Side-chain swaps in a minibinder against a bacterial cyclase

Our target was the cyclase from Halodesulfovibrio aestuarii, with this sequence: MKLVPLHIEITEEHPAYRWAKSQSDSVNAIGHIGTHLDCYTTEPTKDTYEVDVVVFDCTKAMPTAAQFAESDLIGKAVVFYTCVLNSAGYGSDVYGKSETFLTQKALDALLIRKPAFILIDGCGIGNHGEEHQRFDKQCERQNCFVIENVLLSEEIVKSLRRIRIAVDLESSSTGKCCQVWGECTSK

We started from this 93-residue minibinder: STEERIKALFSSREMHDVFLNHLKKFDRAEELYEEEGVEGVIGVLEEVLEETENEEDRKAIRRVIELGREDPEAFKEEFKIFMPFRGYIYAAQ

In silico complex, binder last:
Amino acid sequence: MKLVPLHIEITEEHPAYRWAKSQSDSVNAIGHIGTHLDCYTTEPTKDTYEVDVVVFDCTKAMPTAAQFAESDLIGKAVVFYTCVLNSAGYGSDVYGKSETFLTQKALDALLIRKPAFILIDGCGIGNHGEEHQRFDKQCERQNCFVIENVLLSEEIVKSLRRIRIAVDLESSSTGKCCQVWGECTSK
Amino acid sequence: STEERIKALFSSREMHDVFLNHLKKFDRAEELYEEEGVEGVIGVLEEVLEETENEEDRKAIRRVIELGREDPEAFKEEFKIFMPFRGYIYAAQ
């Protein structure tokens, strides 16, 4: 078993940090750069988690509602592998414009299965702006938290079995910086 | 200064929400700037204003337009500073 970092390292010299620091405090920008957990209305009750994963290959399309019907997802981390972060790079226009969104019906069907986390190597599971926040709040109401800008690759997702999540709960922001580690099987 | 006031608006919660809700309109802002200058970008802001319902967001948009018309060079300078950060803005929800 090998532990692999799945989070982006952001130093004070990183352009994302410089942008975030220049924003009004009410934007909560610092909490939403890099790999982070969205928490607009509620937050996790623990600062560390170890959970089993179910990976969906989303390199061609995000899942439809029917694709969740038979999945055992209760208490697990659902991982959407889109490839866009790895191929386009964090902070690029291509990455930001990538459409990695669930439909409302797909999200409804997913949340019926009671996952604890949704991870994506994209900007989010809803379109920028209103839909993004509405989808995150819907997840939060079901005690499910979305982690965005996760570092994934084809090699990692083939062997990924569990994740370890460390969340900065001392922050009062609507986004919490996360460290995420993948437990990958060796061959 | 006008530059500082435009900068404060561009970094505000109101304009952050506006940029995210109208991402596709702002995608073309650089092209419109090269073709029509500051007036092209202000034209995008006027379209966004027509589609915006939140009154605080509307006030911020109107103020940016007003300042940009009063001092197009100040607007140009702040717009050039803002554009390289778009990718991080999109990824920061």
């Amino acid at each position: 078993m090998k532990l692999v970092p799945l989070h982006i390292e952001i130093t004070e010299e990183h352009p994302a940090y410089r942008w975030a620091k220049s924003q009004s405090d009410s934007v909560n920008a610092i909490g939403h750069i890099g790999t982070h957990l969205d928490c607009y209305t509620t937050e996790p009750t623990k600062d560390t988690y170890e959970v089993d994963v179910v990976v969906f290959d989303c390199t061609k399309a995000m899942p439809t509602a029917a694709q969740f019907a038979e999945s055992d997802l209760i208490g697990k981390a659902v991982v959407f592998y889109t490839c866009v972060l790895n191929s386009a790079g964090y902070g690029s226009d291509v990455y930001g414009k990538s459409e990695t969104f669930l439909t409302q019906k797909a999200l409804d069907a997913l949340l019926i299965r009671k996952p604890a986390f949704i991870l994506i190597d994209g900007c989010g599971i809803g379109n920028h702006g209103e839909e993004h926040q509405r989808f995150d709040k819907q997840c939060e109401r079901q005690n499910c938290f979305v982690i965005e800008n996760v570092l994934l690759s084809e090699e990692i997702v083939k062997s990924l079995r569990r994740i370890r999540i460390a969340v900065d709960l001392e922050s009062s922001s609507t986004g919490k910086c996360c460290q995420v580690w993948g437990e990958c099987t060796s061959k | 200064s006008t530059e500082e006031r435009i900068k404060a608006l561009f970094s505000s919660r109101e304009m952050h929400d506006v940029f995210l809700n109208h991402l596709k309109k702002f995608d073309r802002a650089e092209e419109l700037y090269e073709e029509e200058g500051v007036e092209g970008v202000i034209g995008v802001l006027e379209e966004v204003l027509e589609e915006t319902e939140n009154e605080e967001d509307r006030k911020a948009i109107r103020r940016v337009i007003e300042l940009g018309r009063e001092d197009p060079e100040a607007f140009k300078e702040e717009f050039k500073i803002f554009m390289p950060f778009r990718g991080y803005i999109y990824a920061a929800q």

Every structure and outcome here came from computational prediction, with nothing measured in an assay.

The first variant took the binder from N to Y at position 21, in helix 2, where the asparagine hydrogen-bonded to the backbone of target E130. This variant was a weaker predicted binder than the starting design, which stayed our baseline. The tyrosine rested against target G129 without that bond, so packing was probably a poor substitute.

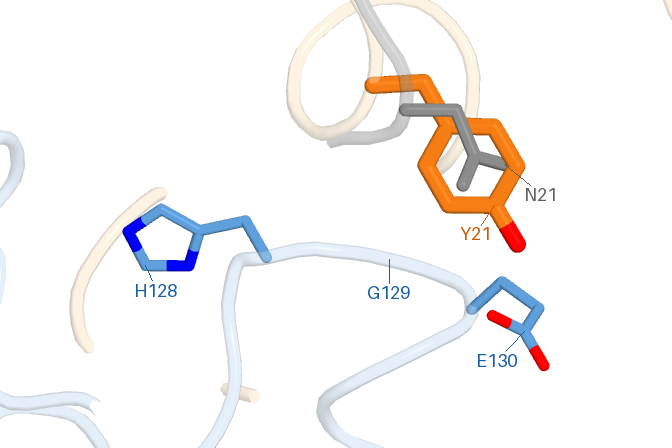
N to Y at position 21, with the old side chain gray, the new one orange, and target H128, G129 and E130 blue. These views use one predicted model apiece and draw its polar contacts as dashes; only those that persist from model to model count as bonds in the text.

Along the same helix came K to R at position 24, where the lysine only grazed target E99. This variant was predicted to bind about as tightly as the baseline, and was not kept. The arginine formed a salt bridge with E99 and met target K97, hydrogen-bonding to its backbone. Perhaps those polar contacts only repaid the cost of displacing water.

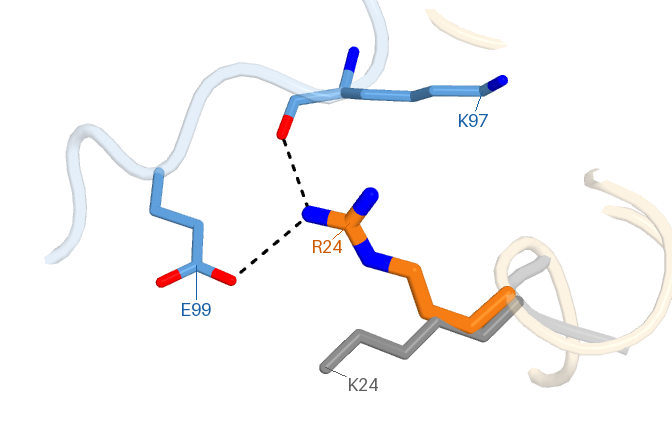
K to R at position 24, beside target K97 and E99.

In helix 5 we had A to L at position 91. The alanine nestled against target Y90 and Y95, its backbone hydrogen-bonded to target N149. With this swap, predicted binding was poorer. Of those partners leucine kept only Y90, and neighbouring binder residues lost contacts too, suggesting too little room for a larger side chain.

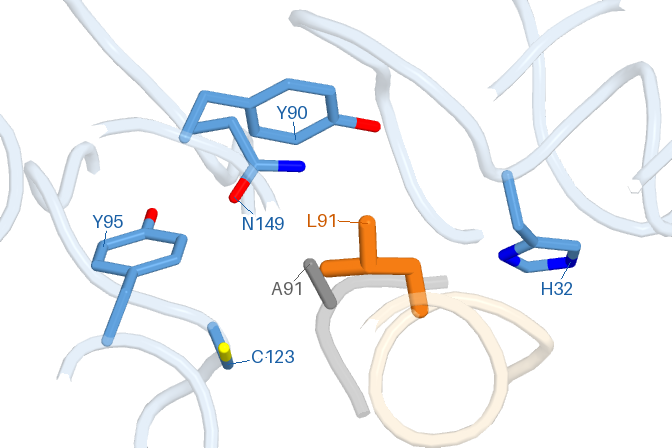
A to L at position 91, among target Y90, Y95 and N149.

Next was S to E at position 11, in helix 1. The serine lay against target Q23 and shared a backbone-to-backbone hydrogen bond with target S24. The swap seemed to leave predicted affinity far lower. The binder could not be placed reliably, so I can only suggest that a long, charged side chain did not suit so close an approach.

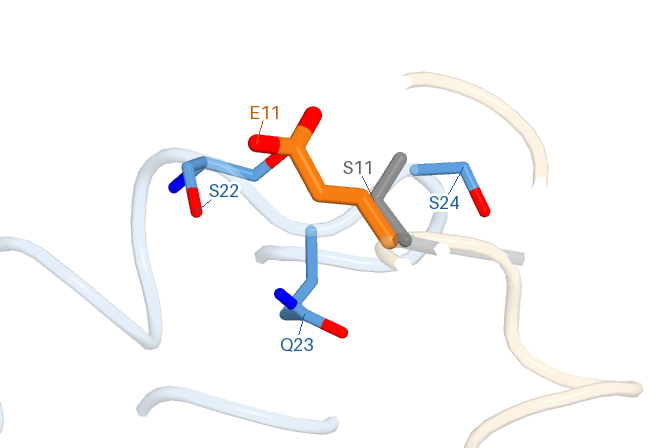
S to E at position 11, near target S22, Q23 and S24.

Then came F to M at position 82, a helix 5 site with no consistent target contact. On this prediction, the swap made binding stronger, and the variant became the baseline. Methionine had no consistent contact either, although binder Y90 now touched target K97. A flexible side chain may have let the helix settle differently, but the contacts did not establish why.

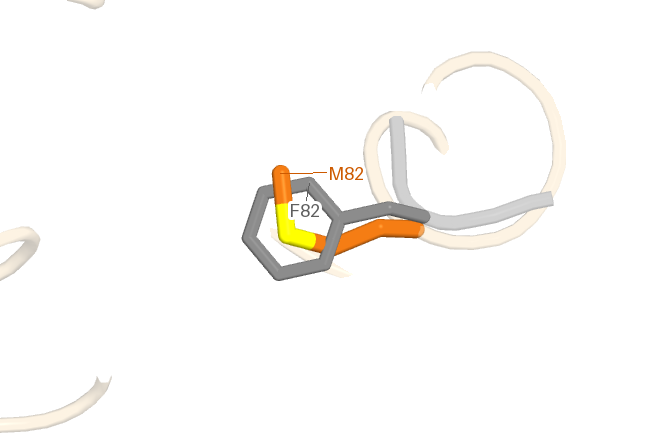
F to M at position 82, with no target residue near enough to draw.

At the binder's tip we had Q to L at position 93. The glutamine sat against target H128 and H132 and hydrogen-bonded to H128 and the G129 backbone, while its own backbone bonded to target H32 and H36. In the model, the swap appeared to leave the binder worse at binding. Leucine touched only target V27, presumably because it could not replace an amide among those polar partners.

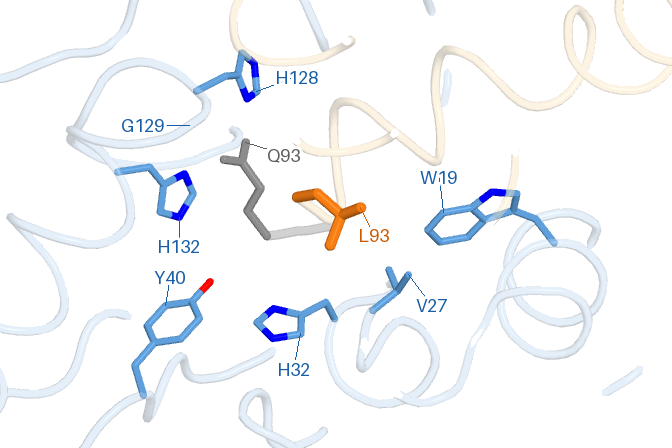
Q to L at position 93, with target V27, H32, H128, G129 and H132.

Back in helix 5 came Y to L at position 90. This binder tyrosine leaned on target G96 and K97, with a backbone hydrogen bond to target H128. The variant was predicted to be about as effective a binder as the baseline, so tyrosine stayed. Leucine kept the G96 contact and the backbone bond and also packed against H128, suggesting that the aromatic ring was dispensable.

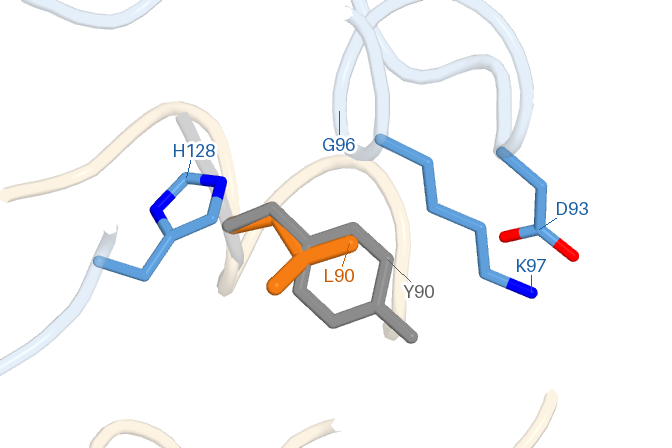
Y to L at binder position 90, near target G96, K97 and H128.

One turn away was G to I at position 87, where the glycine just brushed target G91 and S92. This variant was computed to bind less tightly than the baseline. Isoleucine made contact with target G91 and D93, but a branched, greasy group beside an aspartate may have cost more than the packing returned.

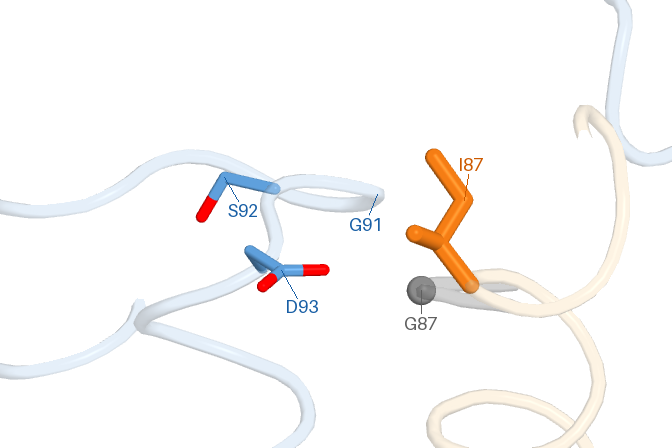
G to I at position 87, beside target G91, S92 and D93.

Next door came Y to D at position 88. The tyrosine ring lay among target H14, P15, A16, Y90 and G91. Once this swap was made, expected binding was far poorer. The binder adopted a different pose, with the aspartate against target W19. A small, charged group probably could not fill the space the ring had occupied.

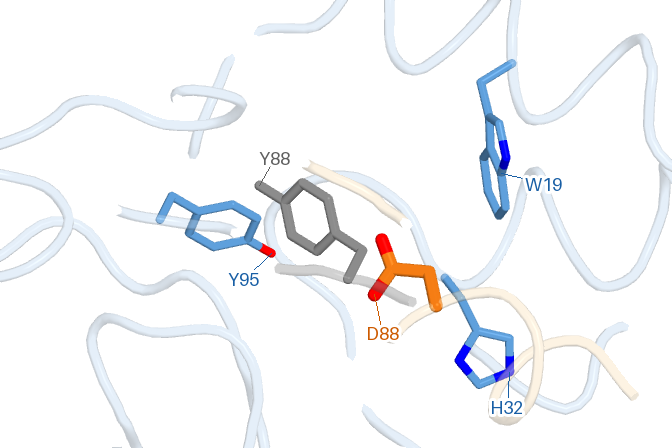
Y to D at position 88, with the old binder laid onto the new pose near target W19, H32 and Y95.

In the binder's tail we had A to Y at position 92, where the alanine touched target W19 and H32. This seemed to leave modelled affinity lower. Tyrosine kept both partners, reached target V27 and added a backbone hydrogen bond to H32. However, binder A91 lost its hold on target Y90 and N149, so fitting the ring may have displaced its neighbour.

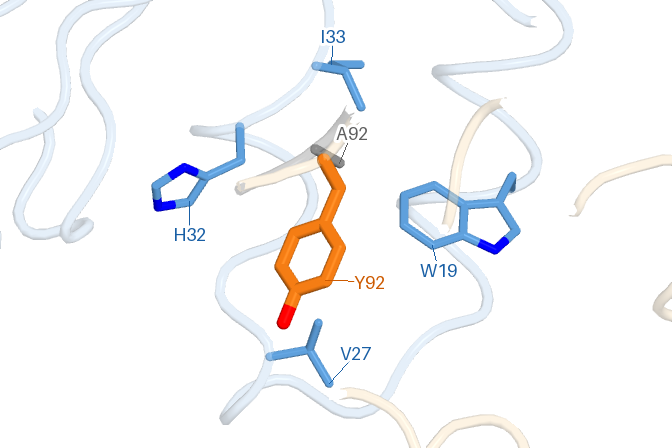
A to Y at position 92, among target W19, V27 and H32.

Then came I to A at position 89, in helix 5, where the isoleucine pressed against target W19. By this prediction, the swap made binding much weaker. Alanine still touched W19, but binder R13 and H16 lost contact with target S26 and V27, respectively. A lone methyl group likely covered too little of the broad tryptophan ring.

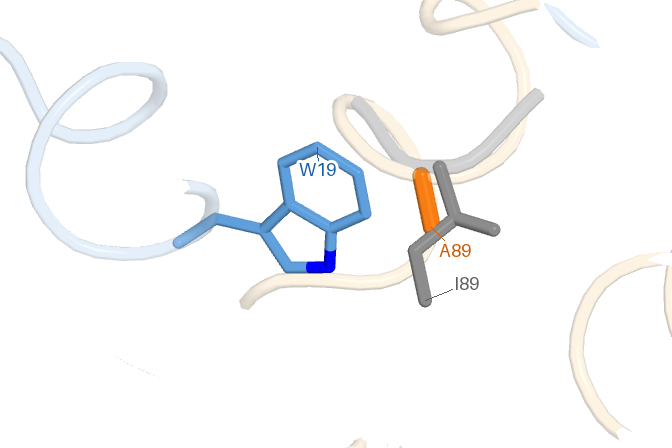
I to A at position 89, against target W19.

At the start of helix 2 we had R to P at position 13, where the arginine rested on target S26. In the model, this left the binder better at binding, and the proline joined M82 in the baseline. It only skimmed target S24, while the binder's tail gained contacts with target Y40 and G129 and lost some with H32 and H36. Proline often suits a helix's first turn, so it may have steadied the backbone.

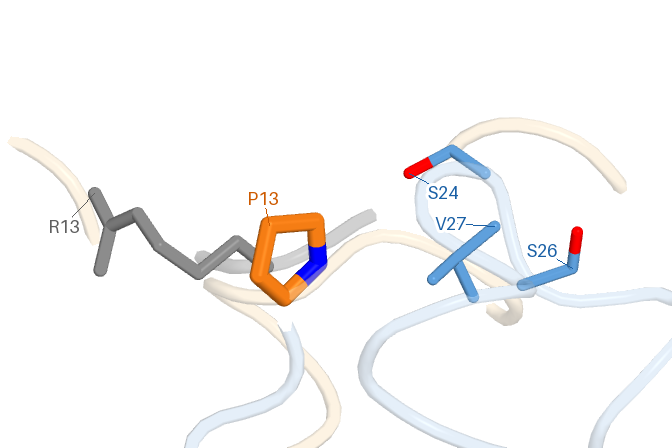
R to P at position 13, near target S24, S26 and V27.

In the adjoining loop came S to E at position 12, where the serine scarcely reached target S24. This variant was a far weaker predicted binder than the baseline. Glutamate gained a hydrogen bond to S24, but binder N21, K24 and D27 lost contacts with target G129, E99 and K97, respectively. One local bond may have come at the price of shifting helix 2.

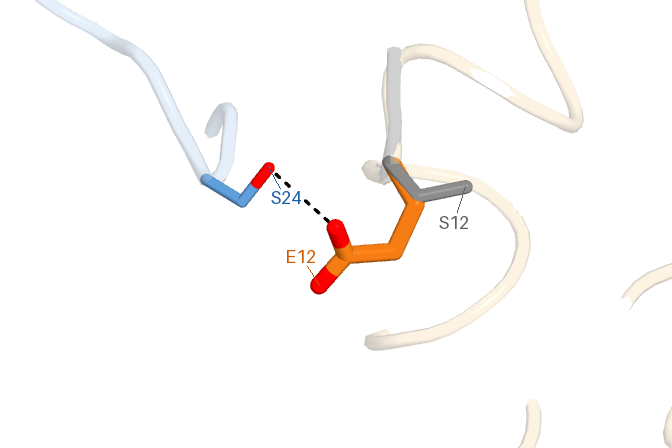
S to E at position 12, beside target S24.

We returned to helix 2 with N to M at position 21. In this baseline, the asparagine touched target G129 and hydrogen-bonded to the E130 backbone. The variant was predicted to bind far less tightly. Methionine, like tyrosine earlier, met G129 without making the bond, which strengthened the case that the short polar amide mattered.

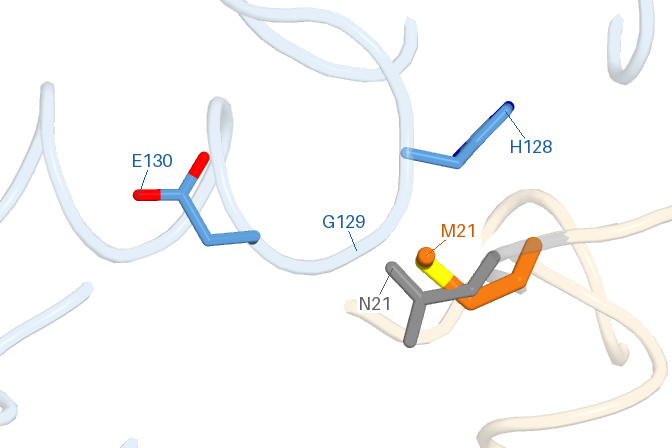
N to M at position 21, with target H128, G129 and E130.

At the tip came Q to S at position 93. The glutamine now packed against and hydrogen-bonded to target G129 and H132, with its backbone bonded to target H32 and Y40. The swap appeared to leave computed affinity much lower. No dependable pose emerged. Serine was perhaps too short, and together with the leucine result, this suggested a need for both reach and polarity.

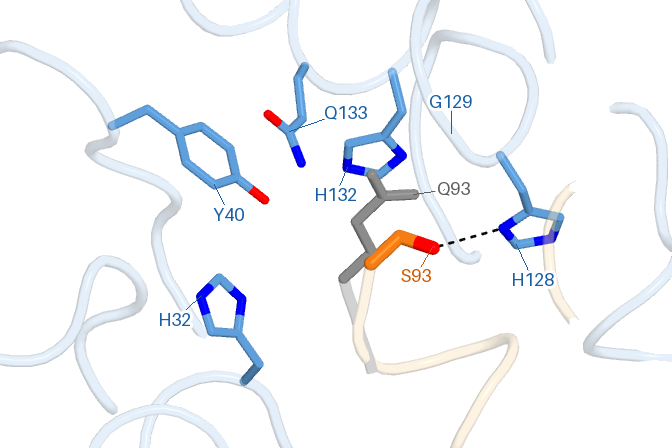
Q to S at position 93, among target H32, Y40, G129 and H132.

In helix 2 we had D to Q at position 27, where the aspartate lay against target K97 in a salt bridge. On this prediction, the swap made binding far weaker. The binder's placement became uncertain, leaving no contacts to read, but losing the negative charge opposite the lysine was a plausible cause.

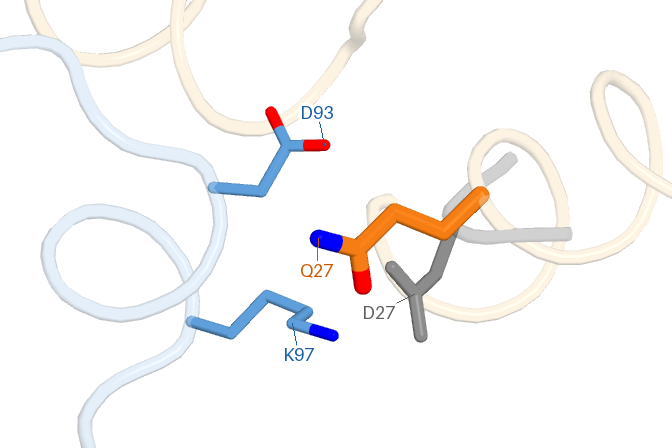
D to Q at position 27, with the variant laid onto the earlier design's pose near target D93 and K97.

The best design therefore carried two swaps, F to M at position 82 and R to P at position 13. It was predicted to bind far better than the start, with a confidently modelled interface.

Its sequence was: STEERIKALFSSPEMHDVFLNHLKKFDRAEELYEEEGVEGVIGVLEEVLEETENEEDRKAIRRVIELGREDPEAFKEEFKIMMPFRGYIYAAQ

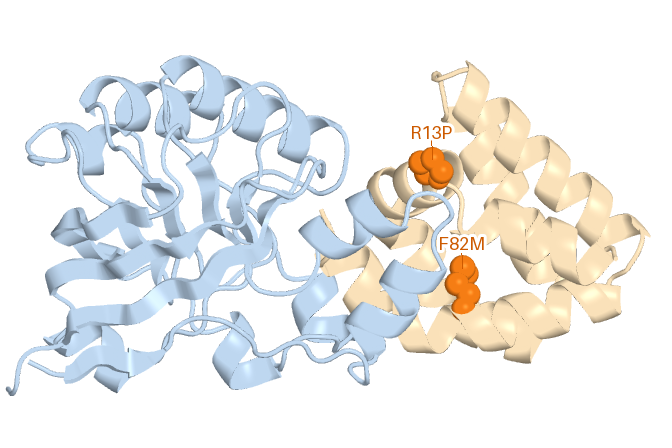
The whole final complex, with the target pale blue, the binder pale orange and the side chains changed from the start as orange spheres.

So what did this target want from a binder? At the binder's far end, the predictions favored an aromatic ring at 88, a substantial hydrophobic side chain at 89 against target W19, small residues at 91 and 92, and glutamine at 93 among the target's histidines. Earlier in the chain, they favored serines at 11 and 12, asparagine at 21 for the backbone of target E130, and a negative charge at 27 facing target K97. Binder position 24 accepted lysine or arginine, and position 90 tyrosine or leucine.

The predictions went against bulk at binder positions 87, 91 and 92, glutamate at 11 or 12, and trading the amides at 21 and 93 for hydrophobic groups. They favored preserving those contact sites, supported by proline at 13 and methionine at 82, two residues that hardly met the target at all.